Researcher: The binder, a nanobody, covers a surface of helices, strands and loops on a ketosteroid isomerase homolog from Chitinophaga niabensis.

The target is: MQRILLSIILPLLFALPLKAQKDSVQRVINKEVWVPFIKAFNEGNTEAFLAVHSKDVSRVVENSIWDYKEYAQHTREGNAAMKEHKQAQKLELRFTRRVVNGNRAYDVGYYKGTATDADGTSRSYYGKFTVLLRKEKGQWKILMDQDSPEDASEATFQKASPME

The starting nanobody is: QVQLQESGGGLVQAGGSLRLSCAASGIIVSINILAWYRQTPGKQRERIAIITPSGSTNYVDSVKGRFTISRDDAKNTMYLQMNSLIPEDTAVYYCNLLRQKGLQAETFWGRGTQVTVSS

Computed backbone of the complex, before any changes:
Amino acid sequence: MQRILLSIILPLLFALPLKAQKDSVQRVINKEVWVPFIKAFNEGNTEAFLAVHSKDVSRVVENSIWDYKEYAQHTREGNAAMKEHKQAQKLELRFTRRVVNGNRAYDVGYYKGTATDADGTSRSYYGKFTVLLRKEKGQWKILMDQDSPEDASEATFQKASPME
Amino acid sequence: QVQLQESGGGLVQAGGSLRLSCAASGIIVSINILAWYRQTPGKQRERIAIITPSGSTNYVDSVKGRFTISRDDAKNTMYLQMNSLIPEDTAVYYCNLLRQKGLQAETFWGRGTQVTVSS
Repeated sequence: MQRILLSIILPLLFALPLKAQKDSVQRVINKEVWVPFIKAFNEGNTEAFLAVHSKDVSRVVENSIWDYKEYAQHTREGNAAMKEHKQAQKLELRFTRRVVNGNRAYDVGYYKGTATDADGTSRSYYGKFTVLLRKEKGQWKILMDQDSPEDASEATFQKASPME
Repeated sequence: QVQLQESGGGLVQAGGSLRLSCAASGIIVSINILAWYRQTPGKQRERIAIITPSGSTNYVDSVKGRFTISRDDAKNTMYLQMNSLIPEDTAVYYCNLLRQKGLQAETFWGRGTQVTVSS
């Protein structure tokens, strides 16, 4: 009786801590990366936006790969243009796949962007994102990102999981 | 491929009028923010007029009441009607389109068209 109970309990105890630990890491990534990422995007705050990215970041665009310096320049130019045109923006993220192993993480999902013009009218746009993250000096950073409009819509966004 | 092509520039007498056109291909004008810029030699490029997807417009003081930005969605073309021209309006005029795509706002520029206003 005692040997059987210990055997059953022991496997269950090891499974629970591992799952709970992965969920906790994903919540840390949300707090350290995605929440400040969304806030910085919405505010057009170039410095705060770049702060969640590794200095070694690679941004994959249609026909190029940007390093940190190029990414910073394009972000600055885009934010300045939005401010000059008095266009506001709002970003929402949802996830379809999240994987964590040690100091690496892989986040896949969809975003919904909303642009609001100076007259108060809005339009939505969608994309699929793929992001590799690395923990650097105790903080999670974006190491590689790519996004595209391929297969992205209101329908695919709504099916994806909200951030916790 | 996105292309913006200005036309309608040229030489005009002070007090005259010109209409600039900006034809777009590879992108839809009606859903993006459009602007006209101008640049004189040795100066920074200046945005002088803007039109939003809803049709709302804005102008810098130096052209307000004289210039009118508009668009024709069926022709995928933006216009700048320039009336009561003065020699100070002499510049290269550029069309500009601002598109929100993905996580980056993108801008596109035409090659420019020269406007020269003589006394």

Modeller: All structures and outcomes here are computed predictions, not measurements. Numbering is sequential along each chain, without an antibody scheme.

Researcher: The first mutant combines p.Thr52Leu in CDR2 with p.Leu103Ile and p.Ala105Phe in CDR3. Thr52 rests on target Asp117, Leu103 on target Phe37, Phe41, Leu91 and Tyr111, and Ala105 on target Gly78 and Met82. What happens?

Modeller: The modelled interface improves, making this the running best. Leu52 lies against target Asp119, Ile103 leaves Phe37 but adds a backbone hydrogen bond to Tyr111, and Phe105 extends to target Phe41 and Gln89. The ring may fill empty space, though no substitution can be credited alone.

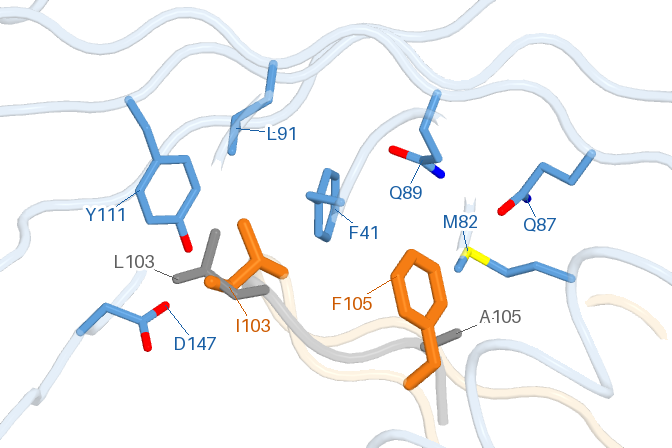
Substitutions p.Leu103Ile and p.Ala105Phe near target Phe41, Met82 and Tyr111, with old side chains gray, new ones orange and target residues blue. Only one of the repeated predictions is pictured each time, with dashes for its possible hydrogen bonds; some don't hold up in repeat predictions, and the text doesn't count them.

Researcher: What about p.Leu52Gly, removing the side chain that meets target Asp119?

Modeller: That is expected to reduce affinity. Gly52 only grazes the target, and binder framework residues Tyr37 and Arg47 lose their hydrogen bonds to target Glu84. Leucine probably helps seat the whole binder.

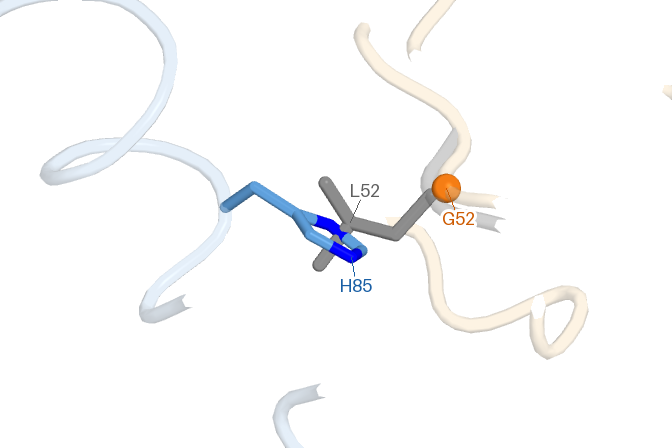
Substitution p.Leu52Gly near target His85, with the old binder overlaid on the new pose.

Researcher: Take p.Ile50Pro, p.Ser54Gly and p.Phe105Tyr together. In CDR2, Ile50 contacts target His85 and Ser54 hydrogen-bonds to target Asp119, while Phe105 touches target Phe41, Gly78, Met82 and Gln89.

Modeller: The combination is predicted to be harmful. Pro50 still meets His85, and Tyr105 hydrogen-bonds to Gln89 but leaves Phe41. Binder residues 52, 54 and 56 all lose their hold on Asp119, a plausible cause, though blame cannot be apportioned.

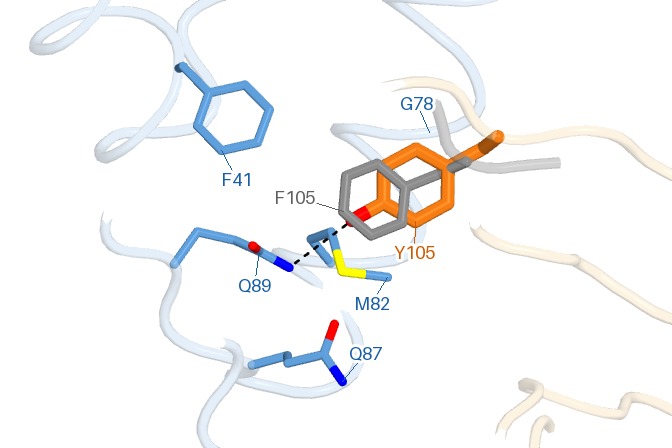
Substitution p.Phe105Tyr among target Phe41, Met82 and Gln89.

Researcher: How do p.Ile33Val, p.Ser56Asn and p.Ile103Glu fare? Ile33 in CDR1 touches target His85, Ser56 in CDR2 hydrogen-bonds to target Asp119, and Ile103 sits against target Phe41, Leu91 and Tyr111.

Modeller: The modelled interface deteriorates. Val33 keeps its contact and Asn56 its hydrogen bond. Glu103 is the likeliest culprit, since it puts a negative charge among aromatic rings and near target Asp145.

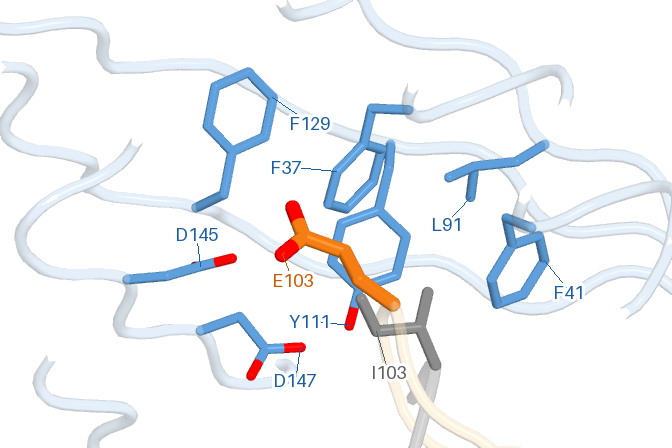
Substitution p.Ile103Glu near target Phe37, Tyr111 and Asp145.

Researcher: And p.Ser54Asp, replacing a hydroxyl bonded to target Asp119?

Modeller: Affinity is expected to fall. Asp54 finds no stable contact, and the framework's hydrogen bonds to target Glu84 disappear. The neighbouring carboxylates probably repel.

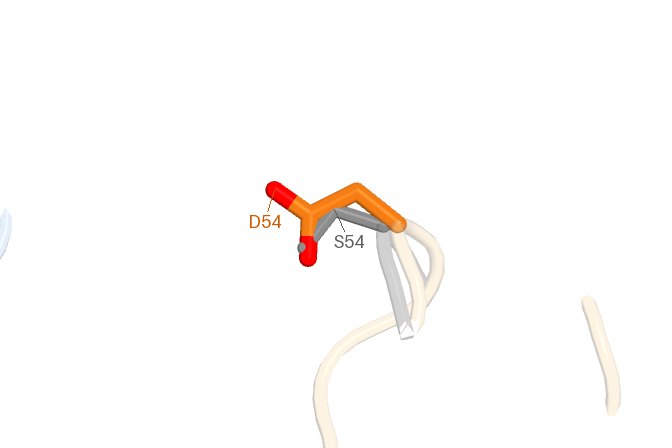
Substitution p.Ser54Asp, with the old binder overlaid on the new pose and no target residue close enough to draw.

Researcher: Gly102 in CDR3 only brushes target Tyr111, Tyr125 and Asp147. What does p.Gly102Ser do?

Modeller: It is predicted to be harmful, although Ser102 now rests on Tyr111. The contacts don't explain this; perhaps the loop needs glycine's backbone freedom.

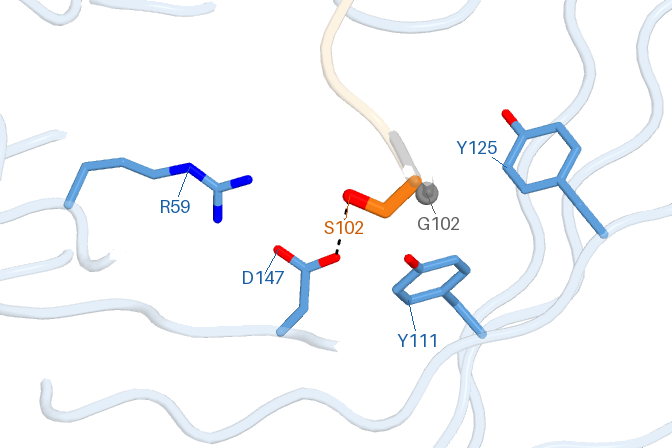
Substitution p.Gly102Ser near target Tyr111, Tyr125 and Asp147.

Researcher: Gln100 in CDR3 leans on and hydrogen-bonds to target Tyr125. What about p.Gln100Arg?

Modeller: It is predicted to be harmless, but no better, so glutamine stays. Arg100 adds hydrogen bonds to target Gln87 and Gln89, while binder Ile103 and Gln104 lose theirs to target Tyr111 and Arg59. Gains and losses may cancel.

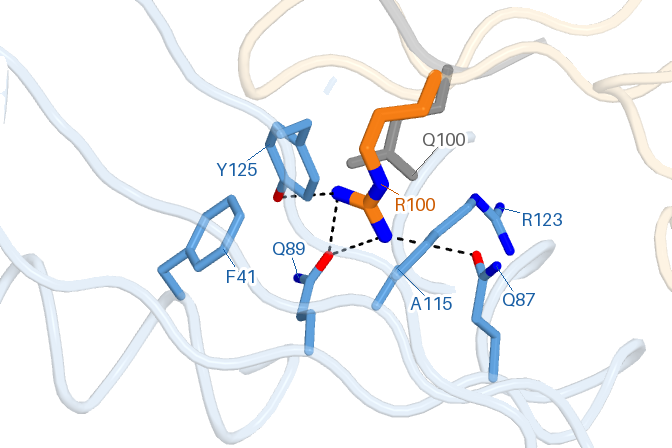
Substitution p.Gln100Arg near target Gln87, Gln89 and Tyr125.

Researcher: Asn96, at the base of CDR3, scarcely reaches target His85. How does p.Asn96Arg fare?

Modeller: It is expected to enhance affinity greatly and becomes the running best. Arg96 forms a salt bridge with target Glu84, and binder Phe105 gains contact with target Ala81 and Gln87. Arginine's reach and positive charge probably suit this acidic spot on the helix, outweighing some contacts lost elsewhere.

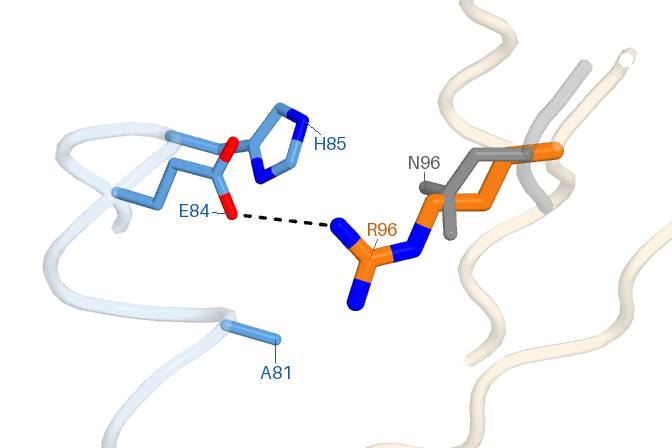
Substitution p.Asn96Arg beside target Ala81, Glu84 and His85.

Researcher: Nearby in CDR3, Leu98 lies against target His85. What follows from p.Leu98Asn?

Modeller: The modelled interface improves, and this mutant is now the running best. Asn98 keeps the contact and adds a hydrogen bond to His85, which binder Ile33 and Phe105 now also touch. An amide can pair with the histidine's ring nitrogens as leucine cannot, which may explain the gain.

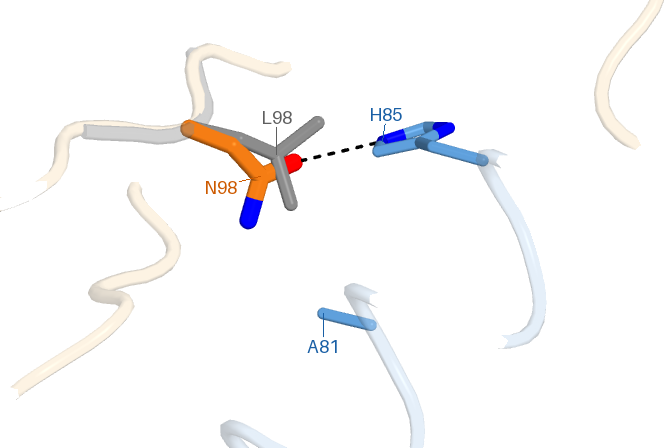
Substitution p.Leu98Asn beside target Ala81 and His85.

Researcher: Ile31 in CDR1 makes only glancing contact with target Arg123. Does p.Ile31Leu matter?

Modeller: The modelled interface is about unchanged, so isoleucine stays. Leu31 is just as marginal, and this position probably contributes little.

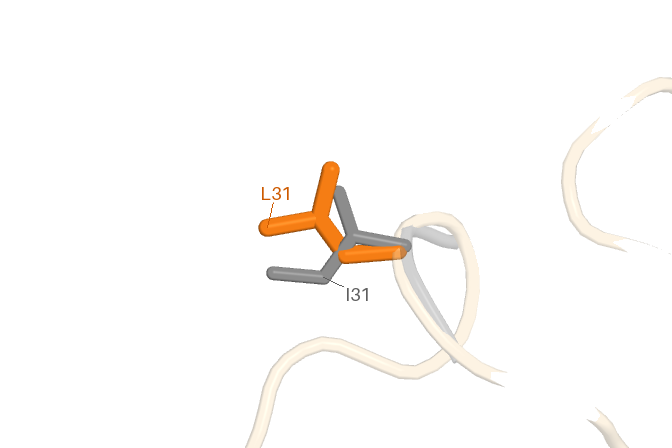
Substitution p.Ile31Leu, with no target residue close enough to draw.

Researcher: Ile103 now touches target Phe41, Arg59 and Tyr111. What about the reversion p.Ile103Leu?

Modeller: It is predicted to be harmless, and the running best stands. Leu103 trades Arg59 for target Phe37 and Leu91. Either hydrophobic shape seems to fit, hinting that the first mutant's gain came from position 52, 105 or both.

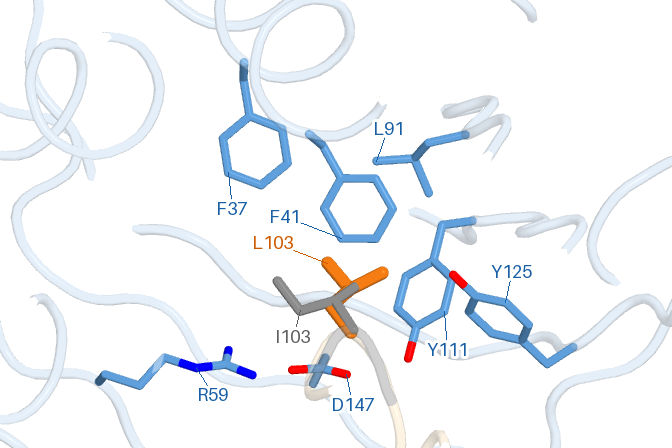
Substitution p.Ile103Leu among target Phe37, Phe41, Leu91 and Tyr111.

Researcher: And p.Ile33Thr, where isoleucine rests on target His85?

Modeller: That is expected to reduce affinity. Thr33 still touches His85, but binder Leu52 slips off target Asp117. A smaller, more polar side chain may support the neighbouring loop less well, though the contacts offer little explanation.

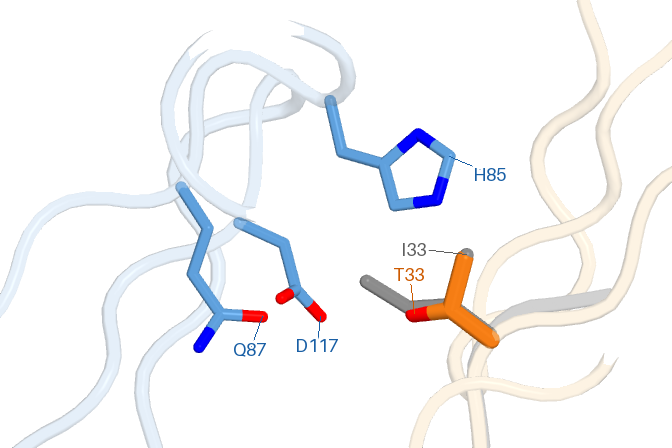
Substitution p.Ile33Thr near target His85, Gln87 and Asp117.

Researcher: Consider p.Ile33Leu, p.Ile50Asn and p.Pro53Phe. Both isoleucines contact target His85, while Pro53 in CDR2 skims target Asp117 and Arg123.

Modeller: Together they are predicted to be harmful. Leu33 keeps its contact, and Phe53 spreads over target Ala115, Asp117, Thr121 and Arg123. However, Asn50 hardly reaches His85, and binder Arg47 and Ser56 lose hydrogen bonds to His85 and target Asp119. Those losses may outweigh the new packing, but no single cause is isolated.

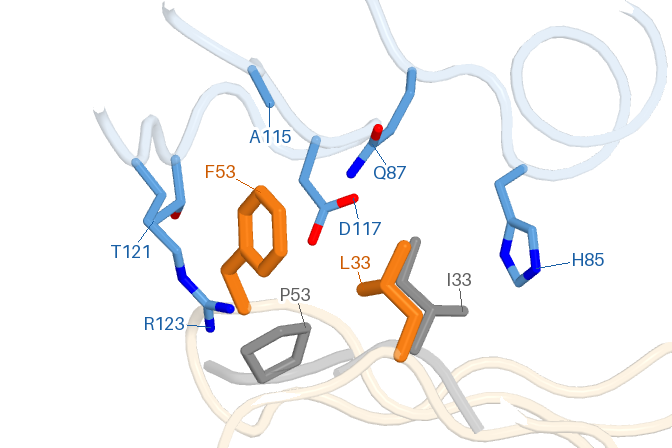
Substitutions p.Pro53Phe and p.Ile33Leu near target His85, Asp117 and Arg123.

Researcher: What of p.Ile50Val, p.Lys101Ala and p.Gly102Ser? Ile50 touches target His85, Lys101 in CDR3 forms a salt bridge with target Glu62, and Gly102 grazes target Tyr111, Tyr125 and Asp147.

Modeller: The modelled interface deteriorates sharply, and the binder can no longer be placed reliably, so new contacts cannot be read. Alanine cannot form that salt bridge, and Ser102 was already unfavourable alone, so both may contribute, as may Val50.

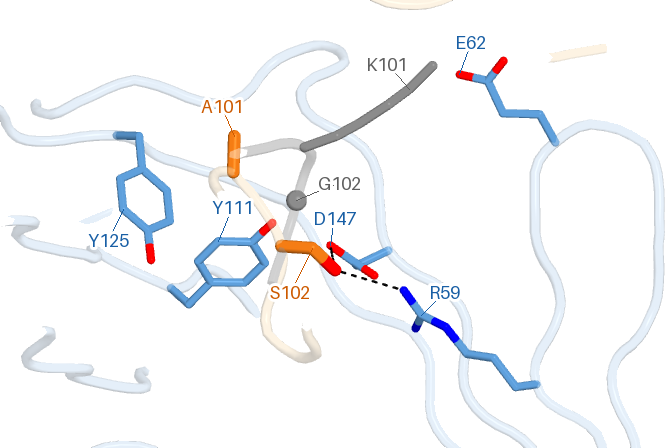
Substitutions p.Gly102Ser and p.Lys101Ala near target Glu62, Tyr111 and Tyr125.

Researcher: How does p.Ile103Thr fare, where isoleucine meets target Phe41, Arg59 and Tyr111?

Modeller: A large drop in affinity is expected. Thr103 touches target Phe37 and Phe41 but loses Arg59 and Tyr111. Threonine is probably too small and polar for an aromatic pocket that accepts leucine and isoleucine alike.

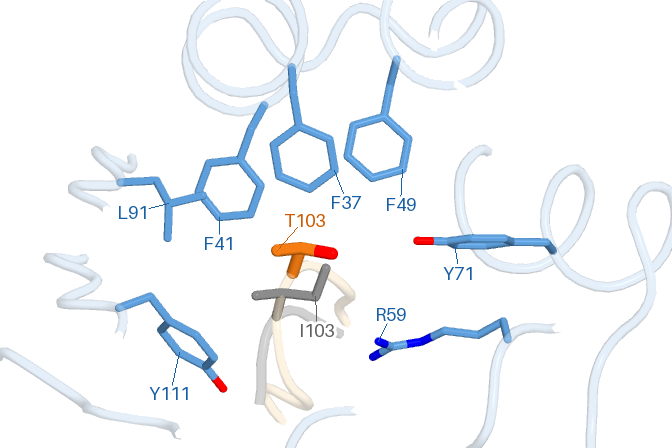
Substitution p.Ile103Thr among target Phe37, Phe41, Arg59 and Tyr111.

Researcher: And p.Ser54Asn, at the serine that hydrogen-bonds to target Asp119?

Modeller: It is predicted to be harmful. Asn54 loses the bond and merely brushes Asp119 and target Thr121. Since neutral asparagine also falls short, aspartate's charge is probably not the whole story: serine's short hydroxyl seems to have the geometry this spot needs.

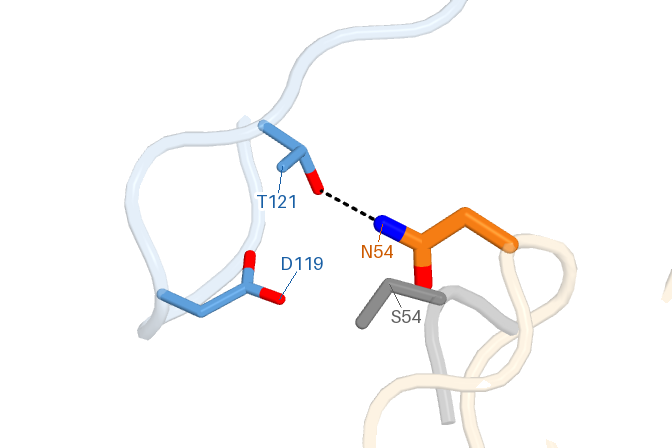
Substitution p.Ser54Asn near target Asp119 and Thr121.

Researcher: Which design is best overall?

Modeller: The one carrying p.Thr52Leu, p.Asn96Arg, p.Leu98Asn, p.Leu103Ile and p.Ala105Phe. Its interface is confidently modelled, and its predicted affinity is far better than the starting design's.

Its sequence is: QVQLQESGGGLVQAGGSLRLSCAASGIIVSINILAWYRQTPGKQRERIAIILPSGSTNYVDSVKGRFTISRDDAKNTMYLQMNSLIPEDTAVYYCRLNRQKGIQFETFWGRGTQVTVSS

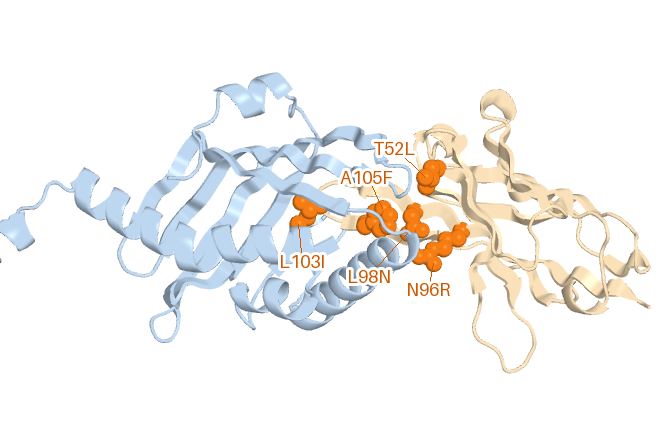
The whole final complex, with the target pale blue, the binder pale orange and side chains that differ from the start as orange spheres.

Researcher: So what does this target want from a binder?

Modeller: The predictions favor complementing target Glu84 and His85, with arginine at binder position 96 for the salt bridge and asparagine at 98 for a hydrogen bond, supported by Tyr37, Arg47, Ile33 and Ile50. They favor leucine or isoleucine at 103 against target Phe41 and Tyr111, and serine at 54 and leucine at 52 beside target Asp119. Phe105 along the helix and Lys101 opposite target Glu62 look worth keeping, though neither changes alone in any mutant. Positions 31 and 100 show some tolerance.

The predictions disfavor small polar and probably acidic residues at 103, aspartate or asparagine at 54, glycine at 52, threonine at 33 and serine in place of Gly102. They give no reliable reward for extra contacts that come at the cost of existing hydrogen bonds.